# Edits to a minibinder against a CheW-like domain

The target was a CheW-like domain-containing protein from Moorena producens.

Target sequence: MATSVKVSVDAELPPQEKFLRFQVGSGNGALLQVNCIQAILNVSVPEILPIPHTADSVIGIYNWRGEMLWLLDLNSLLGFPGLWQPKDMPRTKIMVIVLQVNSKLLGLVVSQVEEIEQHHWENLQPPDRLLPLRFGHFVKAYIPEASSIILDAQRIVQAALDIKYEV

Starting binder sequence: MKKFDFSSEDDFEELRDDVVEFLRLLLSEEKGMSEEEVDAVIESQEKNLENWVEIFKKHPPLFEIMAEILEERSR

Folding the sequences together gives this model.
């Protein structure tokens, strides 16, 4: 009965989605869909291996339970000043959002992670057309009720692949 | 480059030693850590060394970078 299978989509009619809230730039609120997030880590800075001859936004690699995880400074990727000058890098721990898109893992270094929020997709607005070109490339939408942008995880992962030889 | 057929215990130990040397080199050269700081990090990573070895086995370009850098240092 082919027709009996058609309706599983209707069970998702309140299309509320979970987002992780965090900060980018100089305090801009940002959201990522939780379904693209594999983990949130506190990474010990001495355990990050700084691979030579990589782009400035690349911090290095981290051994996540035997998985190679490239770590990128998300501010730098988006066109903001990086989170730290080299001499100001914390010696203890940094916050990493682990994205997984199309079986590709990527660690995004952020200053702070806040909370998981639920928002309806119907509340999306187009991003401000006056956003800087580099930043705007990664913005999927704006949610006024959260005063926050939604970042495009697929474009972030693709940019990481374009920036370095293997991400 | 050599294919990754580290099936023998001798090949595993050789790769493990190379990985440790590479970790030490990058921590001192790229992060400017003192020998004491590097020792502390390597000690803390001892339980993860099998995982590091597996990473280098699974990622030939990373293994090639390690091999080139270690060879340059031995000159």
């Amino acid at each position: 009965m082919a027709t009996s299978v058609k309706v599983s989509v209707d069970a998702e009619l309140p299309p509320q989605e979970k987002f992780l809230r965090f900060q980018v730039g100089s305090g801009n609120g940002a959201l990522l869909q939780v379904n693209c997030i594999q983990a949130i880590l506190n990474v010990s800075v001495p355990e990050i291996l700084p691979i030579p001859h990589t782009a400035d936004s690349v911090i290095g690699i981290y051994n996540w339970r035997g998985e190679m995880l490239w770590l990128l400074d998300l501010n730098s990727l988006l066109g903001f000043p990086g989170l730290w000058q080299p001499k100001d890098m914390p010696r203890t721990k940094i916050m990493v959002i682990v994205l997984q898109v199309n079986s590709k893992l990527l660690g995004l270094v952020v200053s702070q992670v806040e909370e998981i929020e639920q928002h309806h997709w119907e509340n999306l607005q187009p991003p401000d057309r006056l956003l800087p070109l580099r930043f705007g490339h990664f913005v999927k939408a704006y949610i006024p009720e959260a005063s926050s942008i939604i970042l495009d995880a697929q474009r972030i992962v693709q940019a990481a692949l374009d920036i370095k030889y293997e991400v | 480059m050599k294919k990754f057929d580290f099936s023998s215990e001798d090949d595993f130990e050789e790769l493990r030693d190379d990985v440790v040397e590479f970790l030490r080199l990058l921590l001192s050269e790229e992060k400017g850590m003192s020998e004491e700081e590097v020792d502390a990090v390597i000690e803390s990573q001892e339980k993860n060394l099998e995982n590091w070895v597996e990473i280098f086995k699974k990622h030939p370009p990373l293994f090639e970078i390690m091999a080139e850098i270690l060879e340059e240092r031995s000159r």

All structures and binding outcomes described here were computed, and none was measured.

## Lys31→Phe + Trp52→Lys

Binder Lys31 touched target Pro50 and hydrogen-bonded to the backbone of Val45 and Ile48, while binder Trp52 lay against target Leu49, Ile61 and Asn63. Predicted binding was greatly reduced from the starting design, the initial baseline. No reliable pose emerged, plausibly because phenylalanine cannot donate those bonds and lysine puts charge on a hydrophobic patch.

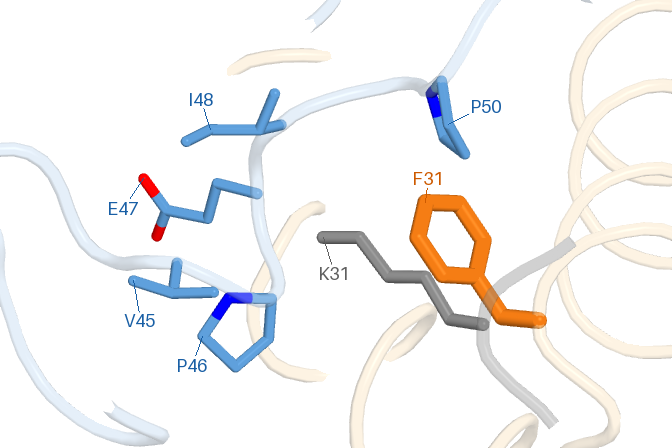
Lys31→Phe overlaid on the baseline pose near target Val45, Ile48 and Pro50, with the old side chain gray, the new one orange and target residues blue. Dashes in these pictures mark polar contacts in a single prediction; the description keeps to bonds found in a majority of the models.

## Leu26→Ile + Pro61→Tyr

Leu26, in the binder's first helix, covered target Leu49, Pro50 and Pro52; Pro61, in its third, met target Tyr165. The predicted effect was negative. The mutant's placement was uncertain, and neither edit could be singled out.

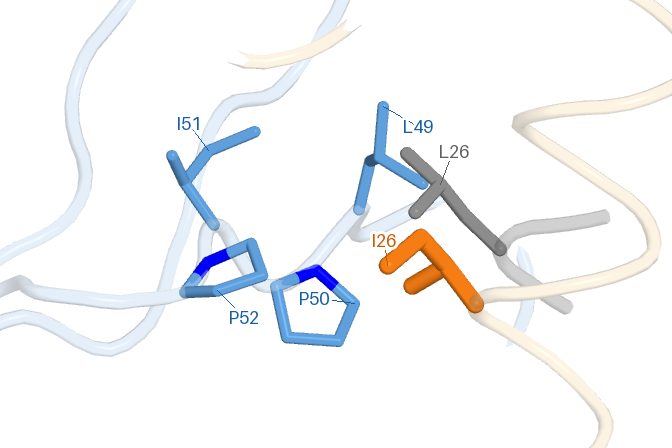
Leu26→Ile beside target Leu49, Pro50 and Pro52.

## Phe22→Ala + Trp52→Phe

Binder Phe22 only grazed target Leu49, whereas Trp52, in the second helix, spanned target Leu49, Ile61 and Asn63. This mutant came out far behind in the prediction. It lacked a dependable pose, perhaps because shrinking both side chains left Leu49 poorly covered.

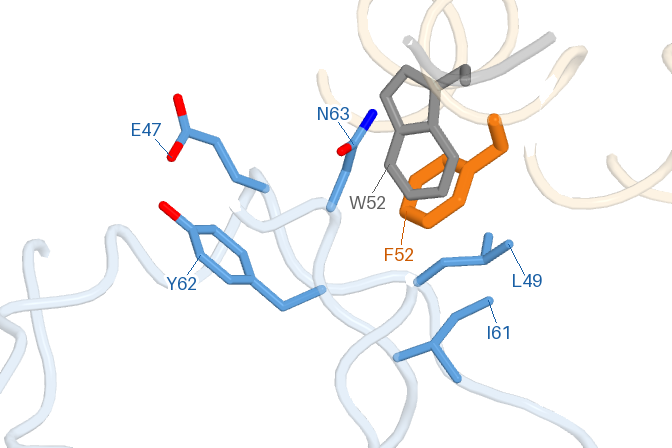
Trp52→Phe near target Leu49, Ile61 and Asn63.

## Leu26→Ser

Binder Leu26 rested on the target loop at Leu49, Pro50 and Pro52. With serine there, predicted binding was reduced. The docking became uncertain, suggesting that this baseline relied on the leucine's nonpolar contact.

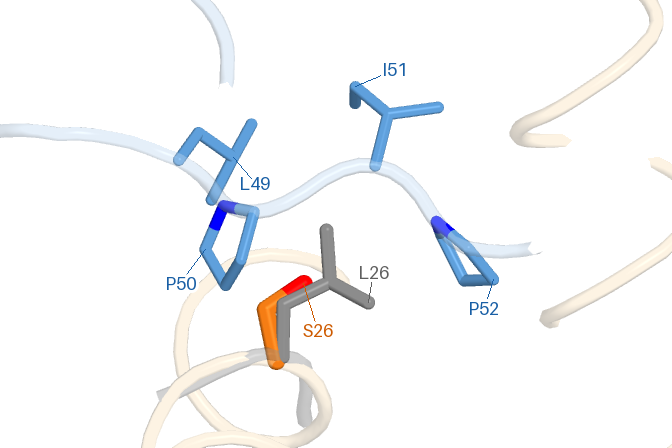
Leu26→Ser overlaid on the baseline pose beside target Leu49, Pro50 and Pro52.

## Glu30→Phe + Lys31→Phe

Both binder residues touched target Pro50, and Lys31 also bonded to the target backbone at Val45 and Ile48. The predicted effect was strongly negative. No trustworthy complex resulted; as in the earlier Phe31 mutant, backbone carbonyls may have been left without a donor.

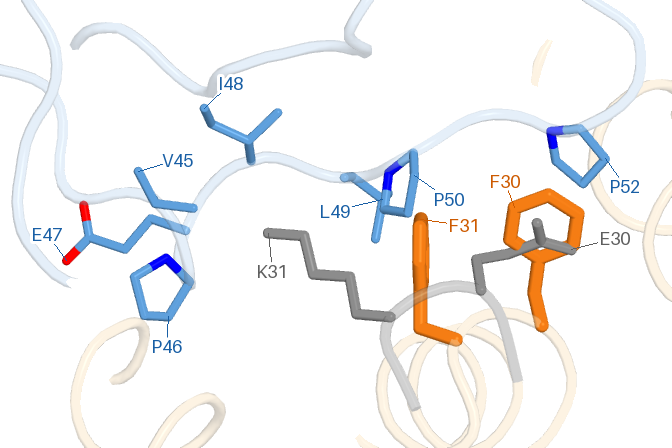
Glu30→Phe + Lys31→Phe overlaid on the baseline pose near target Val45, Ile48 and Pro50.

## Glu30→Lys + Lys31→Arg + Phe56→Trp

Binder Glu30 and Lys31 flanked target Pro50, with Lys31 bonded to nearby backbone, and binder Phe56 brushed target Leu49. Predicted binding fell sharply. The pose was unresolved; adjacent positive charges or tryptophan's bulk might have contributed, but the edits were not separated.

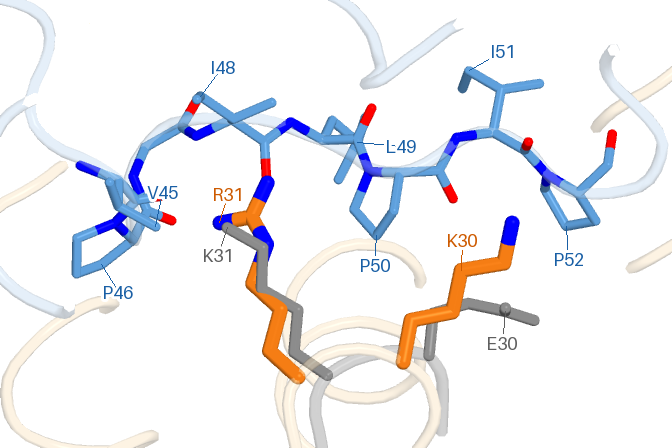
Glu30→Lys + Lys31→Arg overlaid on the baseline pose along target Val45 to Pro52.

## Leu26→Phe + Val41→Thr + Pro61→Asn

Binder Leu26 contacted target Leu49, Pro50 and Pro52, while binder Val41 and Pro61 met target Pro46 and Tyr165, respectively. The mutant trailed the baseline by a wide margin in the prediction. Its orientation was unclear, possibly because several nonpolar contacts changed in shape or polarity together.

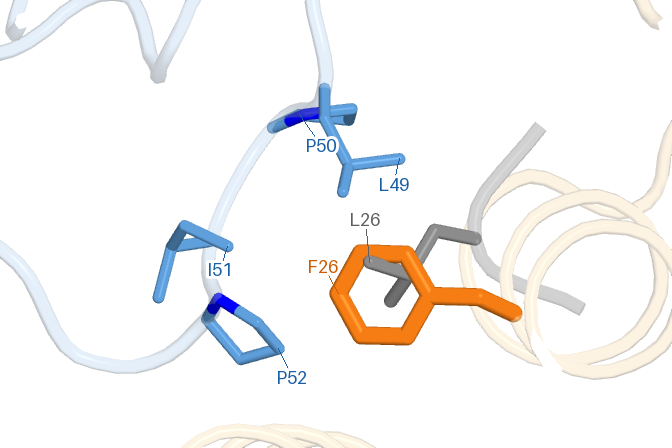
Leu26→Phe overlaid on the baseline pose beside target Leu49, Pro50 and Pro52.

## Glu30→Arg + Ser44→Ala

Binder Glu30 lay against target Pro50, and binder Ser44 skimmed target Glu47. Predicted binding was essentially unchanged, and the baseline was kept. Ala44 made no lasting contact. Arg30 touched target Val45 and took over the backbone bonds to Val45 and Ile48 from binder Lys31, so one donor apparently just replaced another.

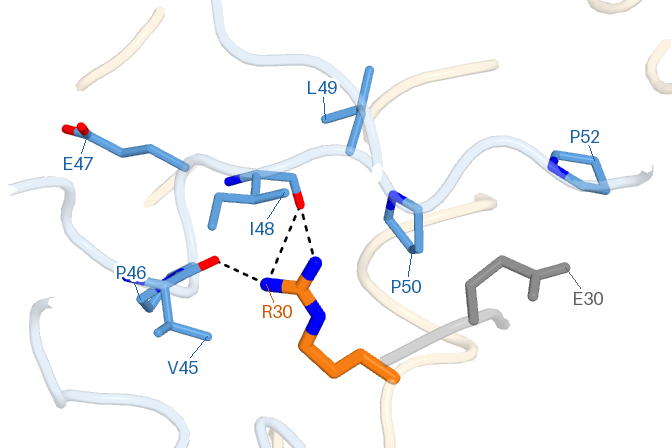
Glu30→Arg near target Val45, Ile48 and Pro50.

## Leu62→Ala

Leu62, in the binder's third helix, sat against target Ile51 and Ile61. This single edit had a large negative predicted effect. No convincing pose remained, probably because alanine was too short to fill the space beside the isoleucines.

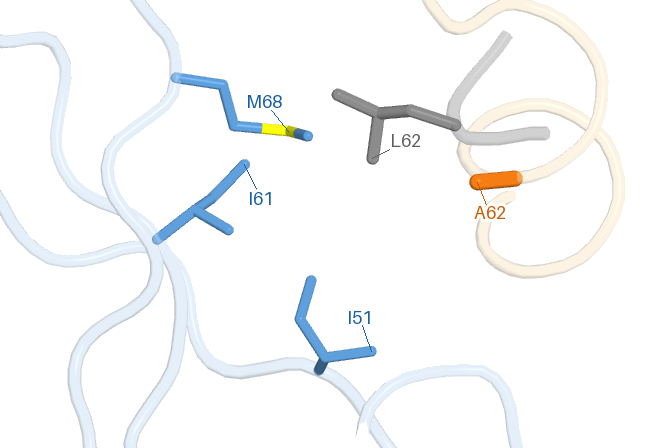
Leu62→Ala near target Ile51, Ile61 and Met68.

## Leu27→His + Lys31→Arg

Binder Leu27 made marginal contact with target Pro46 and Ile48, near the backbone held by Lys31. Predicted binding was improved, and this mutant became the baseline. His27 hydrogen-bonded to the target backbone at Pro46 and Ile48, and Arg31 preserved the lysine's contacts, although binder Gln45 lost its bond to target Glu47. Satisfying more of the exposed backbone probably helped, but neither edit was tested alone.

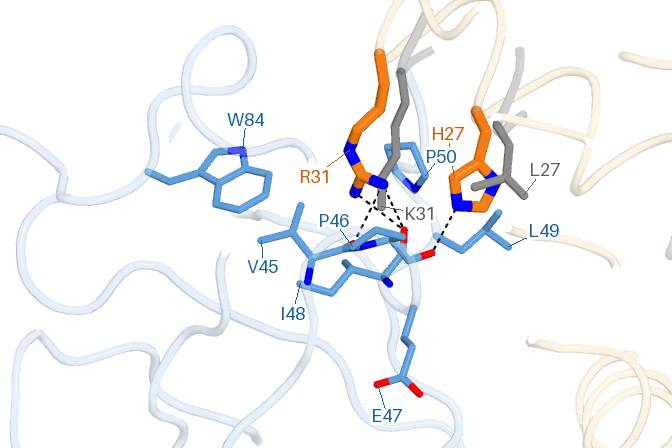
Leu27→His + Lys31→Arg along target Val45 to Pro50.

## Leu23→Ile

Leu23, in the binder's first helix, touched target Leu49. The isoleucine mutant came out ahead in the prediction and was carried forward. Ile23 still touched Leu49; elsewhere, binder Trp52 gained target Tyr62, and the backbone of binder Asn48 lost a bond to target Asn63. These contacts did not clearly explain the gain.

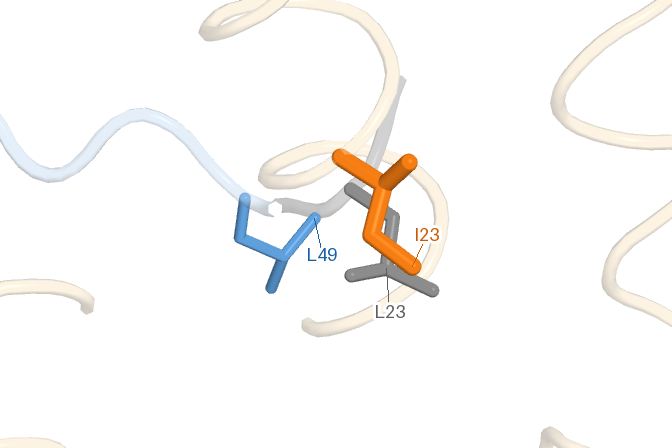
Leu23→Ile beside target Leu49.

## Leu26→Met + Ile55→Tyr + His59→Phe

Binder Leu26 covered target Leu49, Pro50 and Pro52. Binder Ile55 lay along target Asn63 and Gly66 to Met68, and His59, in a binder loop, touched target Met68. The predicted effect was positive, and all three edits entered the baseline.

Met26 kept the leucine's partners. Tyr55 retained Met68 and hydrogen-bonded to target Trp70, while Phe59 reached target Trp70, Lys164 and Tyr165. The new rings plausibly suited this aromatic patch, though individual contributions were unknown.

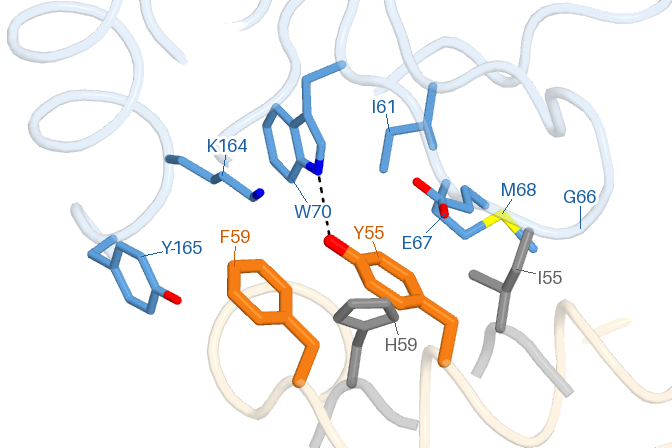
Ile55→Tyr + His59→Phe near target Met68, Trp70, Lys164 and Tyr165.

## Met26→Ser + Asn51→Asp

Binder Met26 spanned target Leu49, Pro50 and Pro52, and binder Asn51 lightly touched target Asn63, Gly66 and Met68. The pair improved predicted binding and was adopted into the baseline.

Ser26 hydrogen-bonded to the target's Pro50 backbone, and Asp51 to target Asn63. Binder Phe22 and Glu30 now reached target Pro52. Serine alone had reduced predicted binding earlier, so its fit here may have depended on Asp51 or on neighbors such as His27, which now also covered Leu49 and Pro50.

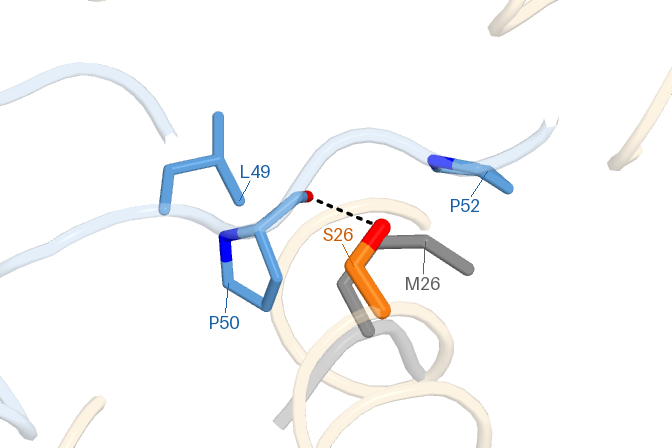
Met26→Ser beside target Leu49, Pro50 and Pro52.

## Pro61→Lys + Leu62→Phe

Binder Pro61 met target Tyr165, and Leu62 met target Ile51 and Ile61. The mutant fell behind in the prediction. Lys61 touched target Val167 instead, and Phe62 kept both isoleucines, but binder Phe59 lost Tyr165 and binder Ser26 lost its backbone bond. The larger side chains may have shifted the binder, at a cost that a new bond from binder Glu68 to target His53 did not offset.

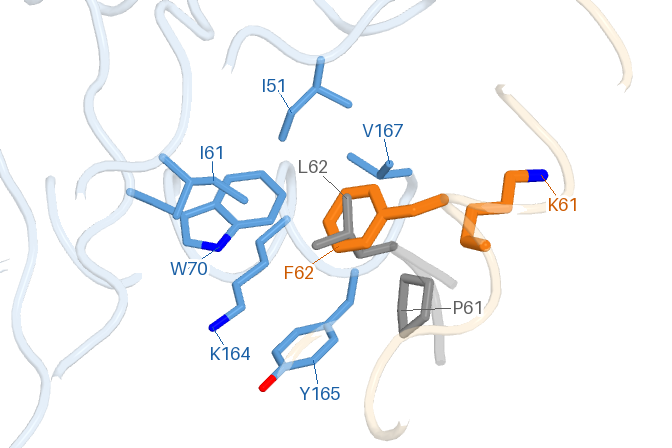
Pro61→Lys + Leu62→Phe near target Ile51, Ile61, Tyr165 and Val167.

## Tyr55→Ile + Leu62→Phe

Binder Tyr55 touched target Met68 and bonded to Trp70, while binder Leu62 contacted target Ile51 and Ile61. Predicted binding was much reduced. The binder had no well-defined placement; isoleucine could not supply the Trp70 bond, and phenylalanine may have crowded the neighboring site.

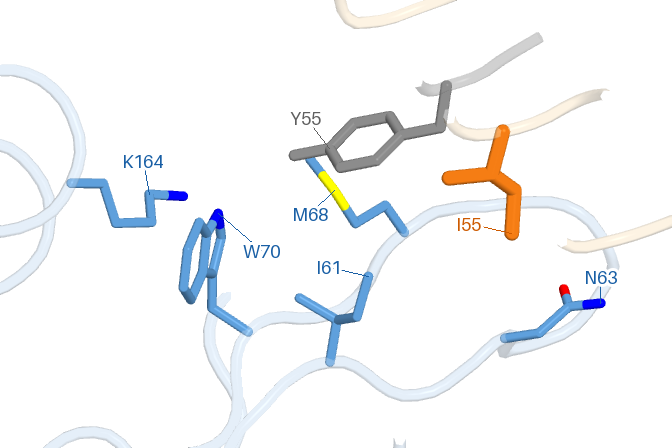
Tyr55→Ile near target Asn63, Met68 and Trp70.

## Tyr55→Ile + Ile65→Tyr

Binder Tyr55 engaged target Met68 and Trp70, and Ile65, in the third helix, lay on target Ile51 and Pro52. The predicted effect was large and negative.

Tyr65 kept those partners, added target Glu166 and Val167, and bonded to His53 and the Pro52 backbone. Ile55 touched target Asn63 and Met68 but made no Trp70 bond. Binder Phe59 also lost Trp70, and binder Asp51 lost its Asn63 bond. Loosening around the target's strands may have outweighed the additions.

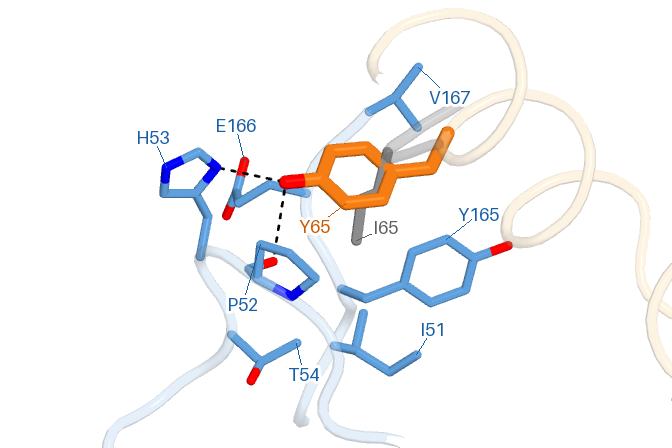
Ile65→Tyr near target Pro52, His53, Glu166 and Val167.

## Met33→Tyr + Leu62→Phe

Met33, in a binder loop, touched target Pro46 and Arg91; binder Leu62 adjoined target Ile51 and Ile61. This mutant finished far behind in the prediction, without a reliable pose. Every Phe62 mutant had lost ground, consistent with limited room there, though each carried another edit.

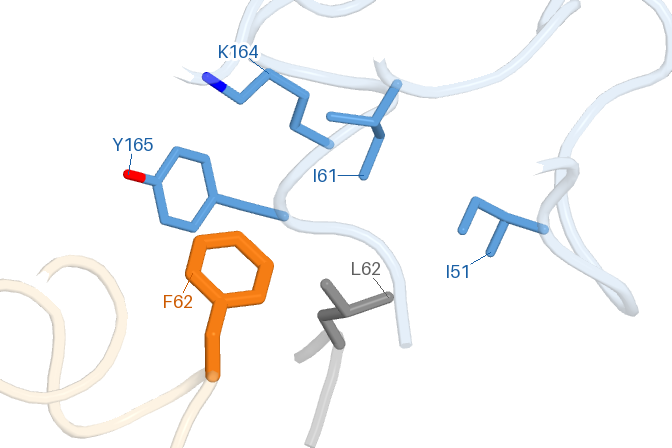
Leu62→Phe overlaid on the baseline pose near target Ile51 and Ile61.

## Met33→Tyr + Pro61→Lys + Ile65→Tyr

Binder Met33 contacted target Pro46 and Arg91, binder Pro61 target Tyr165, and binder Ile65 target Ile51 and Pro52. Predicted binding dropped steeply. The pose was too uncertain to interpret, and added bulk at these sites was only a possible cause.

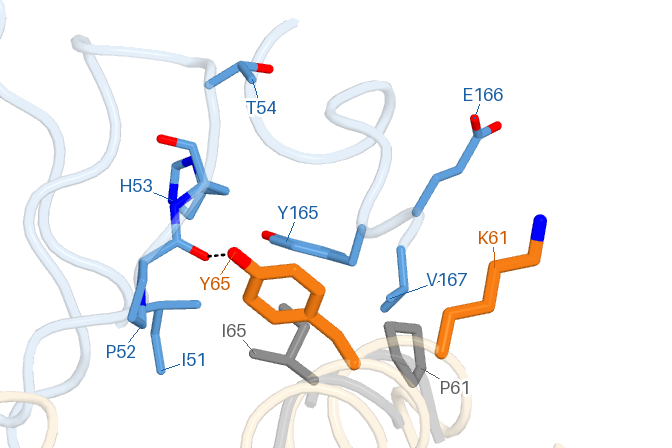
Pro61→Lys + Ile65→Tyr near target Ile51, Pro52 and Tyr165.

## Final design and target preferences

The best design was the baseline established by Met26→Ser + Asn51→Asp. It differed from the start by Ile23, Ser26, His27, Arg31, Asp51, Tyr55 and Phe59, and had greatly improved predicted binding and a confidently modelled interface.

Final binder sequence: MKKFDFSSEDDFEELRDDVVEFIRLSHSEERGMSEEEVDAVIESQEKNLEDWVEYFKKFPPLFEIMAEILEERSR

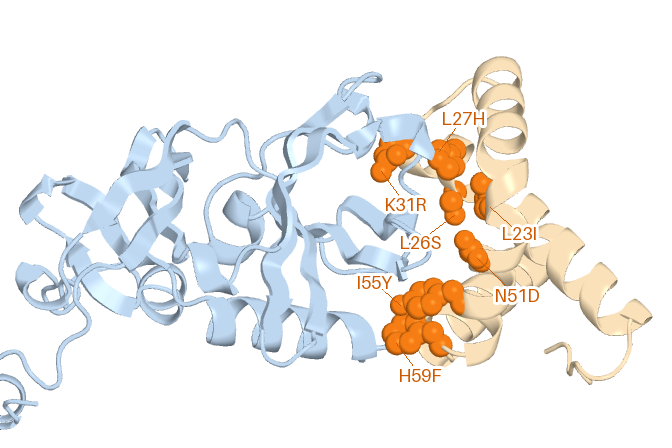
The final complex, with the target pale blue, the binder pale orange and side chains that differ from the start as orange spheres.

The predictions favored hydrogen-bond donors facing the target backbone from Val45 to Pro50, supplied by binder His27, Arg31 and, in this context only, Ser26. They also favored nonpolar cover for target Leu49, Ile51 and Ile61, provided by binder Ile23, Trp52, Leu62 and Ile65. Aromatic binder residues Tyr55 and Phe59 suited the patch around target Trp70, with Asp51 bonding to target Asn63 nearby.

The clearest edit to avoid was shortening binder Leu62 to alanine. The predictions also disfavored mutants with phenylalanine at binder position 31 or 62, tyrosine at 33 or 65, a replacement for Trp52 or Pro61, or Tyr55 reverted to isoleucine, although these edits were only tested in combinations.